# Mutating a nanobody against a DUF3499 domain-containing protein

A tyrosine on a helix of the target, a DUF3499 domain-containing protein, is surrounded by side chains from the framework and all three CDR loops of the starting nanobody. All structures and binding outcomes here are computational predictions, not measurements.

Target sequence: MQTARLCSRQTCQREATVTLHYSYADSTALIDALSEFREPHAYDLCDEHAARLTAPKGWQVVYKVPVQDTTES

Starting nanobody: QVQLQESGGGLVQAGGSLRLSCAASGSTSGIKIMGWYRQAPGKQRELLASIDDGGGAEYADSVKDRFTISRDNAKNTVYLQINSLKPEDTAVYYCNSLGFDDLYKEDEYWGQGTQVTVSS

Predicted starting complex, target first:
């Protein structure tokens, strides 16, 4: 209960379901399962924010796990 | 809009040190990761180091023994300590920032940078 992991997006209070890893060497934002250990450049995200993630020009977003994109309007 | 201002460069003899600063201003609340790059004339831009808002740092292998990145979250400022400088470190040094949902992210908007010139 006290160990719930929350989404890192500002003002978000949803429970995190995935971990984002930024790899500067590969110019890649990698979305994978919740990380077991803390890692540099890694941030927990809920499925909404993982699905809506943007990256700088010249970067790519890679999903290693399915993320439901249900918030499109 | 985020503005990034590099400073701390200059002319230094080989073996010397400089401390570069990158101050972020404007709409800085979304910034998660900041990094340092350099570009020498006729070369491609090279990633040197990056640091996240929790203090985690990564370094390029070419510089990891000589450069140290640090961050002051209260000032939204990132520092790059560059030691044991060599003439091949001569370049313009640029900083960059990343957030989660910056759809207009200005990573293509490079400031003027700060020149580091290392004499032999």
């Amino acid at each position: 209960m006290q160990t719930a992991r929350l989404c890192s997006r500002q003002t978000c209070q949803r429970e995190a379901t995935v971990t984002l890893h930024y790899s500067y060497a590969d110019s890649t934002a990698l979305i994978d399962a919740l990380s077991e250990f803390r890692e540099p450049h890694a941030y927990d995200l809920c499925d909404e924010h993982a699905a809506r993630l943007t990256a700088p020009k010249g970067w790519q977003v890679v999903y290693k796990v399915p993320v439901q994109d249900t918030t499109e309007s | 809009q985020v503005q990034l201002q590099e400073s701390g460069g200059g002319l230094v003899q080989a073996g010397g040190s400089l401390r570069l600063s990158c101050a972020a201003s404007g709409s800085t609340s979304g910034i998660k990761i900041m990094g340092w790059y350099r570009q020498a004339p006729g070369k491609q831009r090279e990633l040197l180091a990056s640091i996240d808002d929790g203090g985690g740092a990564e370094y390029a292998d070419s510089v990891k023994d000589r450069f140290t990145i640090s961050r002051d979250n209260a000032k939204n400022t990132v520092y790059l300590q560059i030691n044991s400088l060599k003439p091949e470190d001569t370049a313009v040094y640029y900083c960059n920032s990343l957030g989660f949902d910056d759809l207009y992210k200005e990573d293509e908007y490079w400031g003027q940078g700060t020149q580091v010139t290392v004499s032999s």

Residues are numbered sequentially along each chain, not by an antibody scheme. That tyrosine is target Y24, which the binder's I33, Y37, L47, S50 and L98 all touch. Nearby, CDR2 meets target H41 and Y43, and CDR3 reaches target R9. Mutations are always in the binder, and each mutant is built from and compared with the running best, initially the starting nanobody.

## D53V and L98W

With D53V and L98W, the design ranks worse and is set aside. Binder D53 in CDR2 hydrogen-bonds to target Y43, while L98 in CDR3 rests on target Y24, P56 and W59. Valine cannot make that side-chain bond and tryptophan may be too bulky, but the mutant has no reliable pose in which to check either idea.

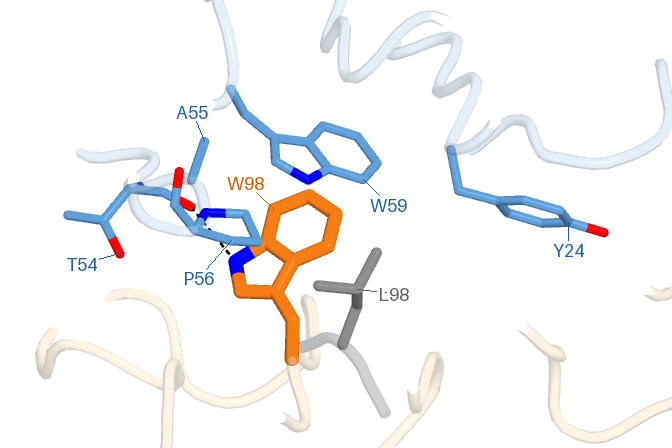
L98W beside target Y24, P56 and W59, with the old side chain gray, the new one orange and target residues blue. Throughout, dashed lines are the polar contacts of just the one model drawn; only those that persist from model to model count as bonds in the text.

## I33L and G35M

I33L with G35M is predicted to destabilize the complex, so neither is kept. In CDR1, I33 sits among target Y22, Y24, H41 and Y43, and G35 just grazes Y24. The mutant's placement is uncertain. Leucine keeps the size of isoleucine, so crowding by methionine is the more obvious suspect.

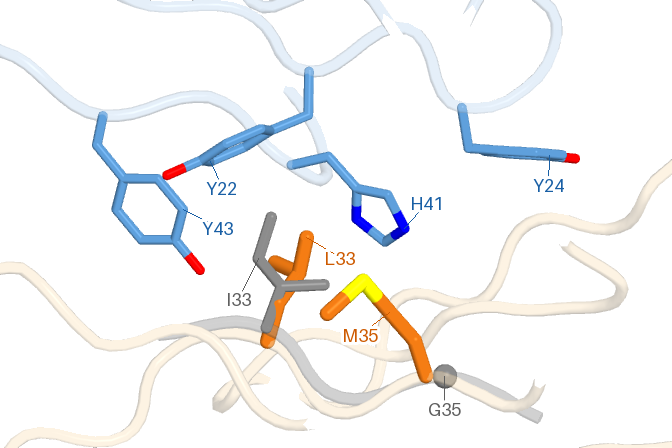
I33L and G35M with target Y22, Y24, H41 and Y43.

## S50W and E58Q

The CDR2 pair S50W and E58Q is expected to hurt and is dropped. The small S50 fits against target Y24 and H41, hydrogen-bonding to the histidine, while E58 lies on target P40 and H41. Tryptophan probably needs more room than this spot offers, though no trustworthy binding mode emerges to show it.

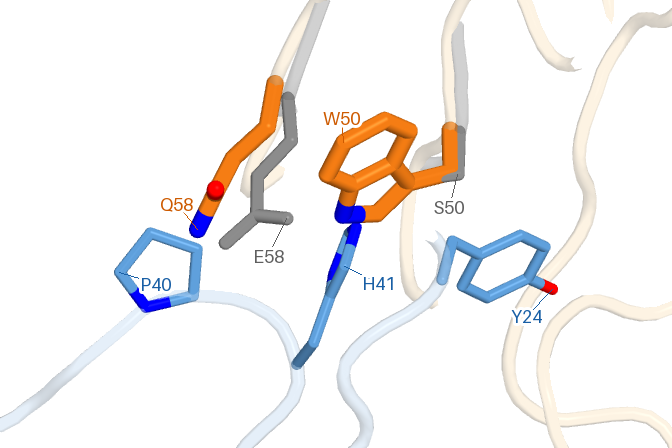
S50W and E58Q, laid onto the earlier design's pose, with target Y24, P40 and H41.

## I33S and D53F

Computed binding goes down with I33S and D53F, and the starting design stays. Serine offers the target's aromatic cluster much less surface than I33 does, and phenylalanine cannot replace the hydrogen bond from D53 to target Y43. Either could matter, but the new contacts cannot be read from so uncertain a model.

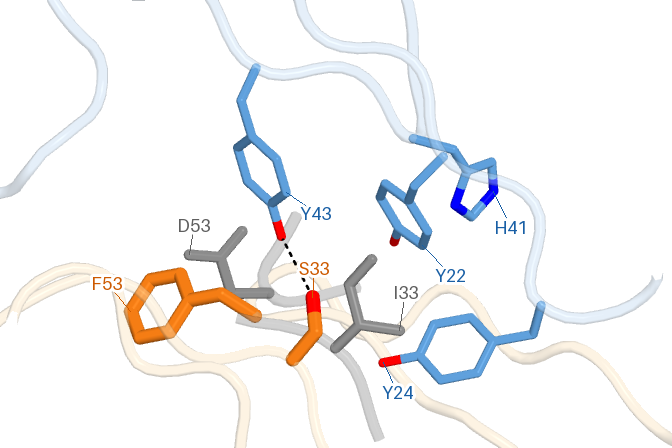
I33S and D53F near target Y22, Y24, H41 and Y43.

## G54Y and E58I

G54Y and E58I are predicted to stabilize the complex, and this mutant becomes the running best. G54 in CDR2 has no lasting contact. Y54 lies against target R38 and Y43 and hydrogen-bonds to the target backbone at E39, H41 and A42. I58 keeps the packing on target P40 and H41, with a nonpolar side chain that suits those rings.

Binder F100 loses touch with target S8 and Y43. The tyrosine's new contacts likely outweigh this, although its effect is not separated from that of I58.

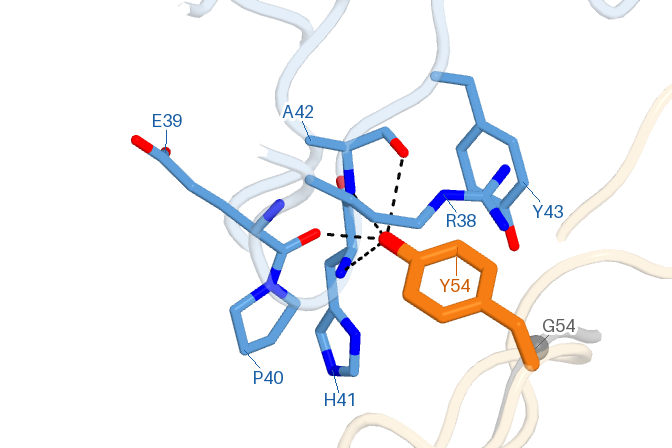
G54Y with target R38, E39, P40, H41, A42 and Y43.

## I33L and F100D

The modelled interface improves with I33L and F100D, and both are carried forward. L33 meets the same target rings as isoleucine, though a backbone hydrogen bond to target Y24 disappears. In CDR3, F100 touches target R9 and L20; D100 gives up L20 but forms a salt bridge with R9. Charge pairing is a plausible source of the gain. Leucine's acceptance here also suggests that G35M was the earlier problem.

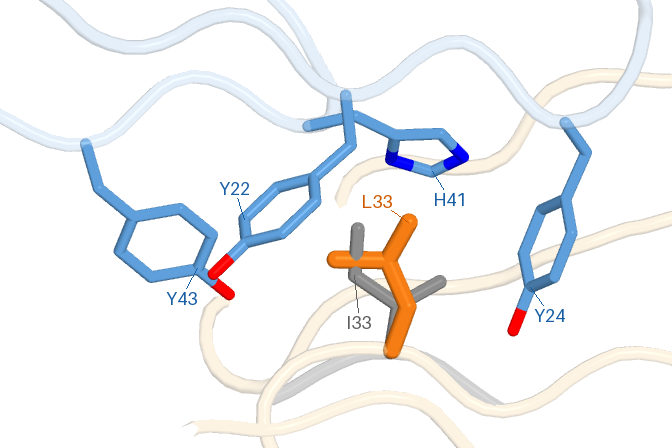
I33L among target Y22, Y24, H41 and Y43.

## K32R and E106I

Combining K32R with E106I ranks better, giving a new running best. In CDR1, R32 keeps lysine's contacts with target Y43, leaves target Y22 and hydrogen-bonds to the backbone of target S8. In CDR3, I106 gives up glutamate's salt bridge to target R9, its hydrogen bond to Y22 and its contact with A55. It still packs against target Y22, L53 and P56 and pairs with the T54 backbone.

That largely nonpolar patch may suit isoleucine better than a charge. Elsewhere, binder L47 gains target A25, D100 gains a hydrogen bond to target Q10, and L98 trades target P56 for Y24.

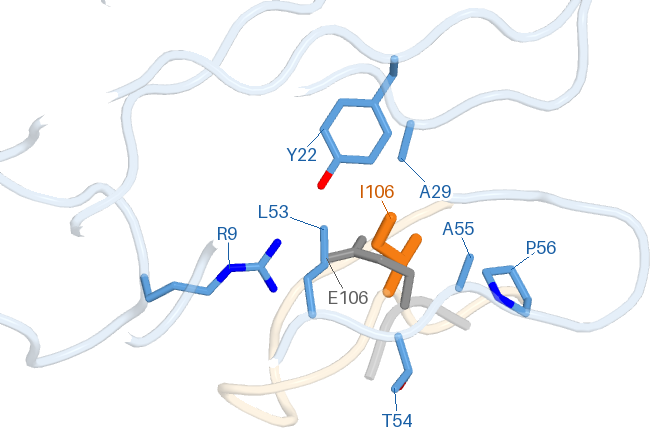
E106I with target R9, Y22, L53, T54, A55 and P56.

## L98R and E108M

L98R and E108M, both in CDR3, are expected to hurt and are not retained. R98 keeps leucine's contacts with target Y22, Y24 and W59 and adds a hydrogen bond to Y24, while M108 touches target P56 as glutamate does. However, binder N96 loses its own bond to Y24, and L47 and I58 lose target A25 and P40. Placing a charge among these rings may cost more than the new bond returns.

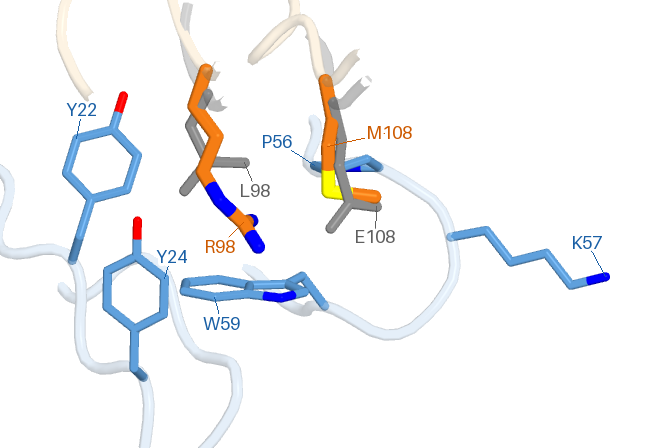
L98R and E108M with target Y22, Y24, P56, K57 and W59.

## D53H and Y104S

The modelled interface deteriorates with D53H and Y104S, leaving the running best unchanged. H53 still touches target Y43 but hydrogen-bonds to it through the binder backbone instead of the side chain. Y104 in CDR3 lies along target helix residues E48, H49 and R52, hydrogen-bonding to E48 and R52. Of these, S104 only touches R52. The lost ring surface is a likely cost, and binder L33 also slips off target Y43.

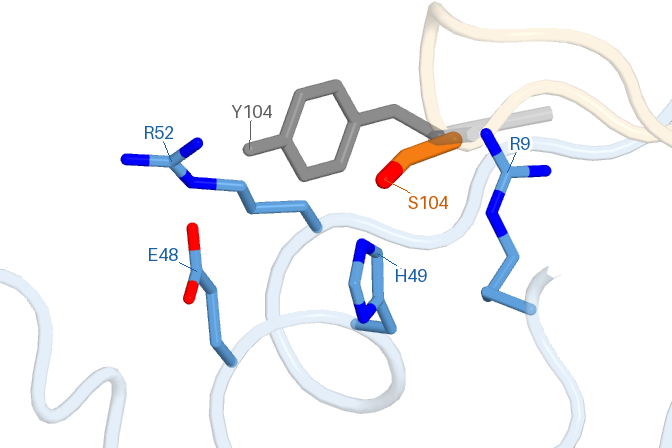
Y104S beside target R9, E48, H49 and R52.

## D102N and Y104F

D102N with Y104F ranks about the same, and the running best stands. CDR3 position 102 only brushes target R9 with either side chain. F104 loses the hydroxyl's bonds to target E48 and R52, yet preserves the packing along the helix and the backbone bonds to target T54. Together with the serine mutant, this suggests that the ring matters more than the hydroxyl.

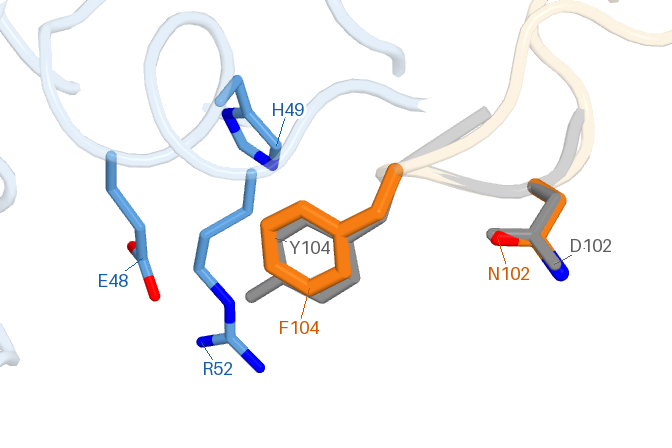
Y104F and D102N, with target E48, H49 and R52 drawn.

## R32Q and L33Y

Computed binding goes down sharply with R32Q and L33Y, and both are discarded. Q32 stays on target Y43 but exchanges the bond to the target S8 backbone for one to Y22. Y33 touches only target Y24, abandoning Y22, H41 and Y43, and binder S50 loses its packing against H41. The tyrosine seems too large for the space that leucine fills.

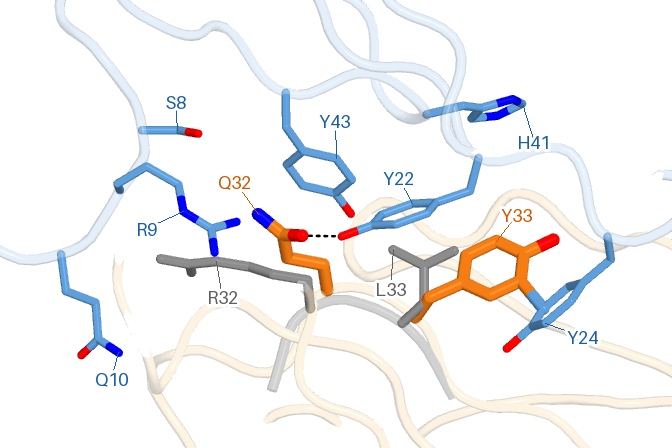
R32Q and L33Y with target S8, R9, Q10, Y22, Y24, H41 and Y43.

## S50Q and G99S

The S50Q and G99S mutant ranks worse and is left behind. Q50 hydrogen-bonds to target Y24 but no longer packs against target H41, now bonding to it through the binder backbone. Binder D52 also loses a hydrogen bond to H41. In CDR3, G99 skims target R9, whereas S99 makes no consistent contact. The longer side chain at 50 may disturb the arrangement around the histidine.

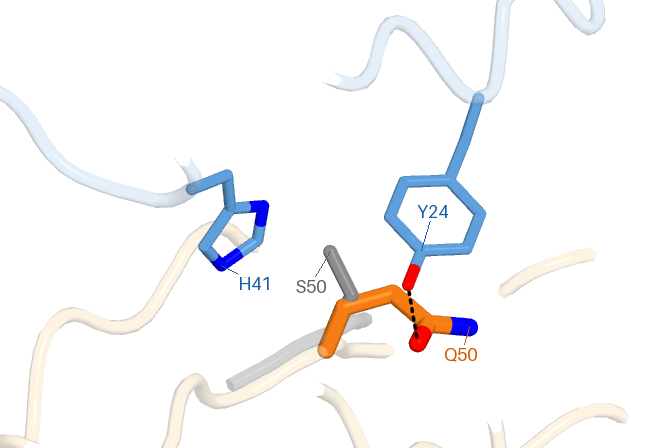
S50Q with target Y24 and H41.

## I51M and I58L

I51M and I58L leave computed binding essentially unchanged and are not adopted. CDR2 position 51 is only marginally in contact with target H41, before and after. L58 covers target P40 and H41 just as I58 does, so either branched nonpolar side chain appears to serve.

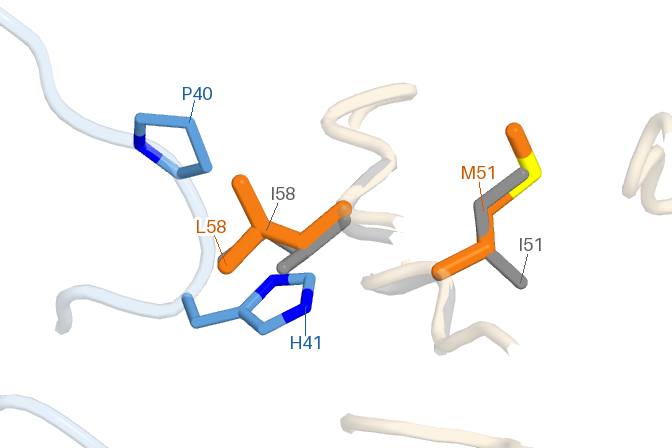
I58L and I51M near target P40 and H41.

## L98F and D100S

Together, L98F and D100S are predicted to destabilize the complex, and neither stays. F98 reaches the same target Y22, Y24 and W59 as leucine, but binder N96 loses hold of Y24. D100 packs against target R9 and hydrogen-bonds to Q10, whereas S100 retains only a faint touch on Q10. Crowding at 98 and the lost polar contacts at 100 could both contribute.

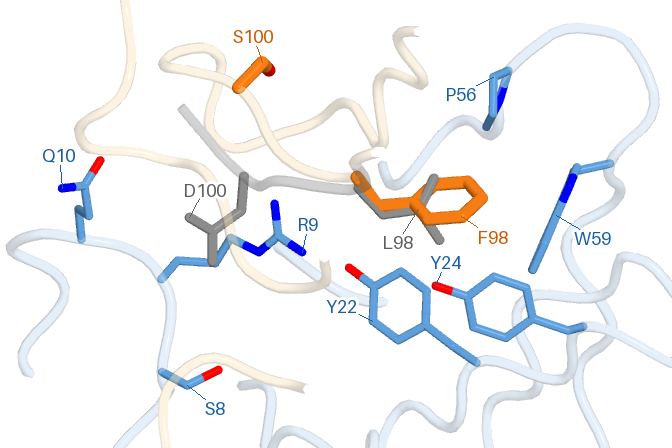
L98F and D100S with target S8, R9, Q10, Y22, Y24, P56 and W59.

## L33W and D100S

L33W with D100S ranks far worse and is rejected. The model cannot settle on a placement, so nothing can be said of what replaces L33 among the target rings or D100 at target R9 and Q10. D100S also appears in the preceding, milder loss, which points toward the bulk of tryptophan, much as with tyrosine at 33.

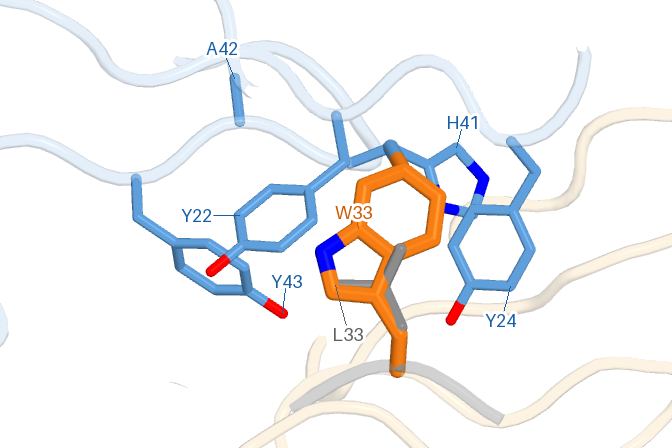
L33W with target Y22, Y24, H41, A42 and Y43.

## L103D and K105R

The CDR3 mutations L103D and K105R are expected to help, and they join the running best. L103 rests on target R9 and Q10; D103 instead hydrogen-bonds through its backbone to target R9 and H49. R105 keeps lysine's backbone bond to R9, and binder D102 gains one, while Y104 loses a bond to target T54. Because the new bonds use the backbone, the gain may come from a loop shape that better accommodates target R9.

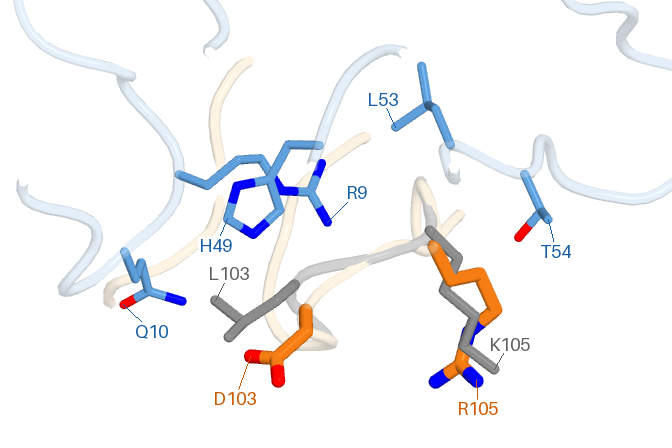
L103D and K105R with target R9, Q10, H49, L53 and T54.

## S97P and R105G

With S97P and R105G in CDR3, the modelled interface deteriorates severely, and the mutant is dropped. S97 lightly touches target Y24, while P97 has no stable contact. G105 loses the backbone bond to target R9 and merely grazes P56. The whole pose shifts, taking binder Y37 off target Y24 and breaking the bond from Y54 to the target E39 backbone. Proline restricts a backbone and glycine loosens it, so either may reshape the loop.

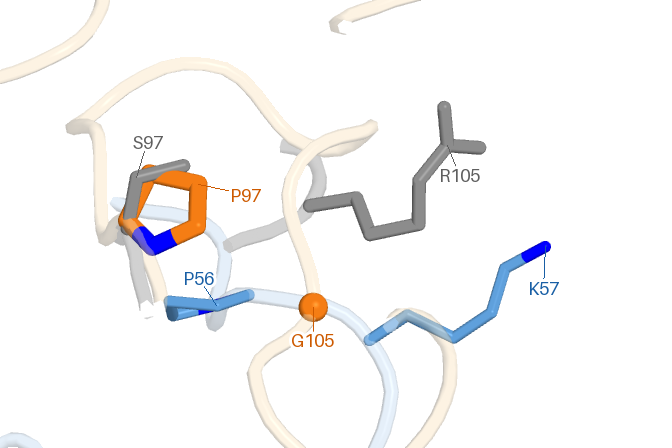
R105G and S97P, with the old binder laid onto the new pose, near target P56 and K57.

## I58N and D100H

Computed binding goes down with I58N and D100H, so the running best holds. N58 replaces packing on target P40 and H41 with a hydrogen bond to H41. H100 leaves target R9 and Q10, hydrogen-bonds to S8 and Y22, and lies against L20, Y22 and Y43. These new contacts apparently do not make up for the lost salt bridge and nonpolar packing.

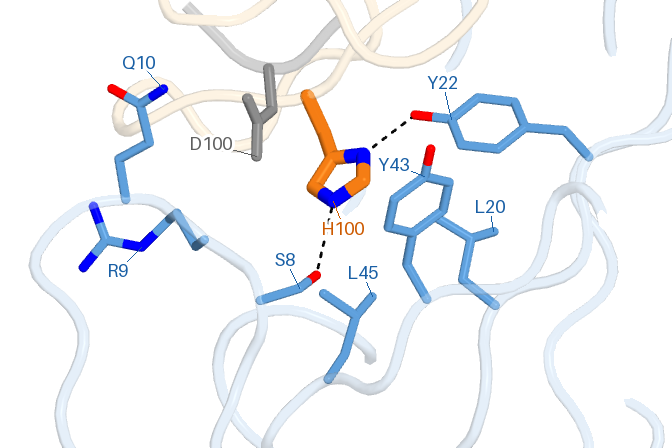
D100H with target S8, R9, Q10, L20, Y22, Y43 and L45.

## The resulting design

The overall best carries K32R, I33L, G54Y, E58I, F100D, L103D, K105R and E106I. It ranks far better than the starting nanobody, and its interface is predicted with confidence.

Final sequence: QVQLQESGGGLVQAGGSLRLSCAASGSTSGIRLMGWYRQAPGKQRELLASIDDYGGAIYADSVKDRFTISRDNAKNTVYLQINSLKPEDTAVYYCNSLGDDDDYRIDEYWGQGTQVTVSS

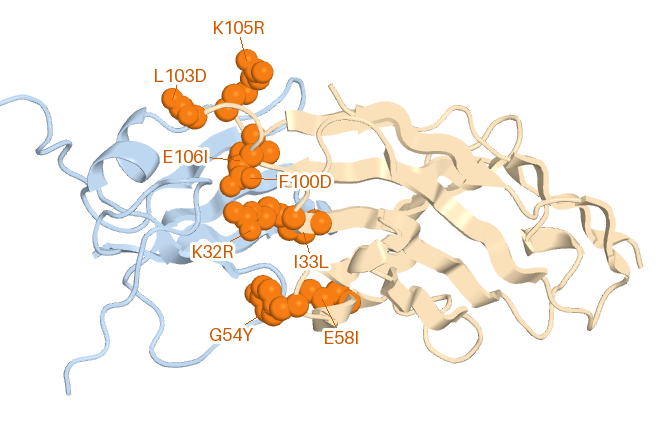
The whole final complex, with the target pale blue, the binder pale orange and side chains that differ from the start as orange spheres.

## What this target wants from a binder

Since mutations came in pairs, preferences at single positions are inferences. Around target Y22, Y24, H41, Y43 and W59, the predictions favor modest side chains: leucine at binder 33 and 98 and serine at 50, supported by Y37, L47 and N96 against Y24.

Along target R38 to Y43, they favor tyrosine at binder 54 to reach the backbone, aspartates at 52 and 53 for hydrogen bonds, and isoleucine or leucine at 58. Binder R32 links target Y43 with the S8 backbone.

At target R9, they favor aspartate at binder 100 and a CDR3 whose backbone accepts hydrogen bonds from the arginine, as in the design with D103 and R105. An aromatic ring at binder 104 suits the target helix from E48 to R52, and isoleucine at 106 suits the patch around target L53 and P56.

The predictions disfavor large aromatics at binder 33 and 98, bigger side chains at 35 and 50, a positive charge at 98, and loss of the acid at 53 or 100 or the ring at 104. They also disfavor combining proline at 97 with glycine at 105.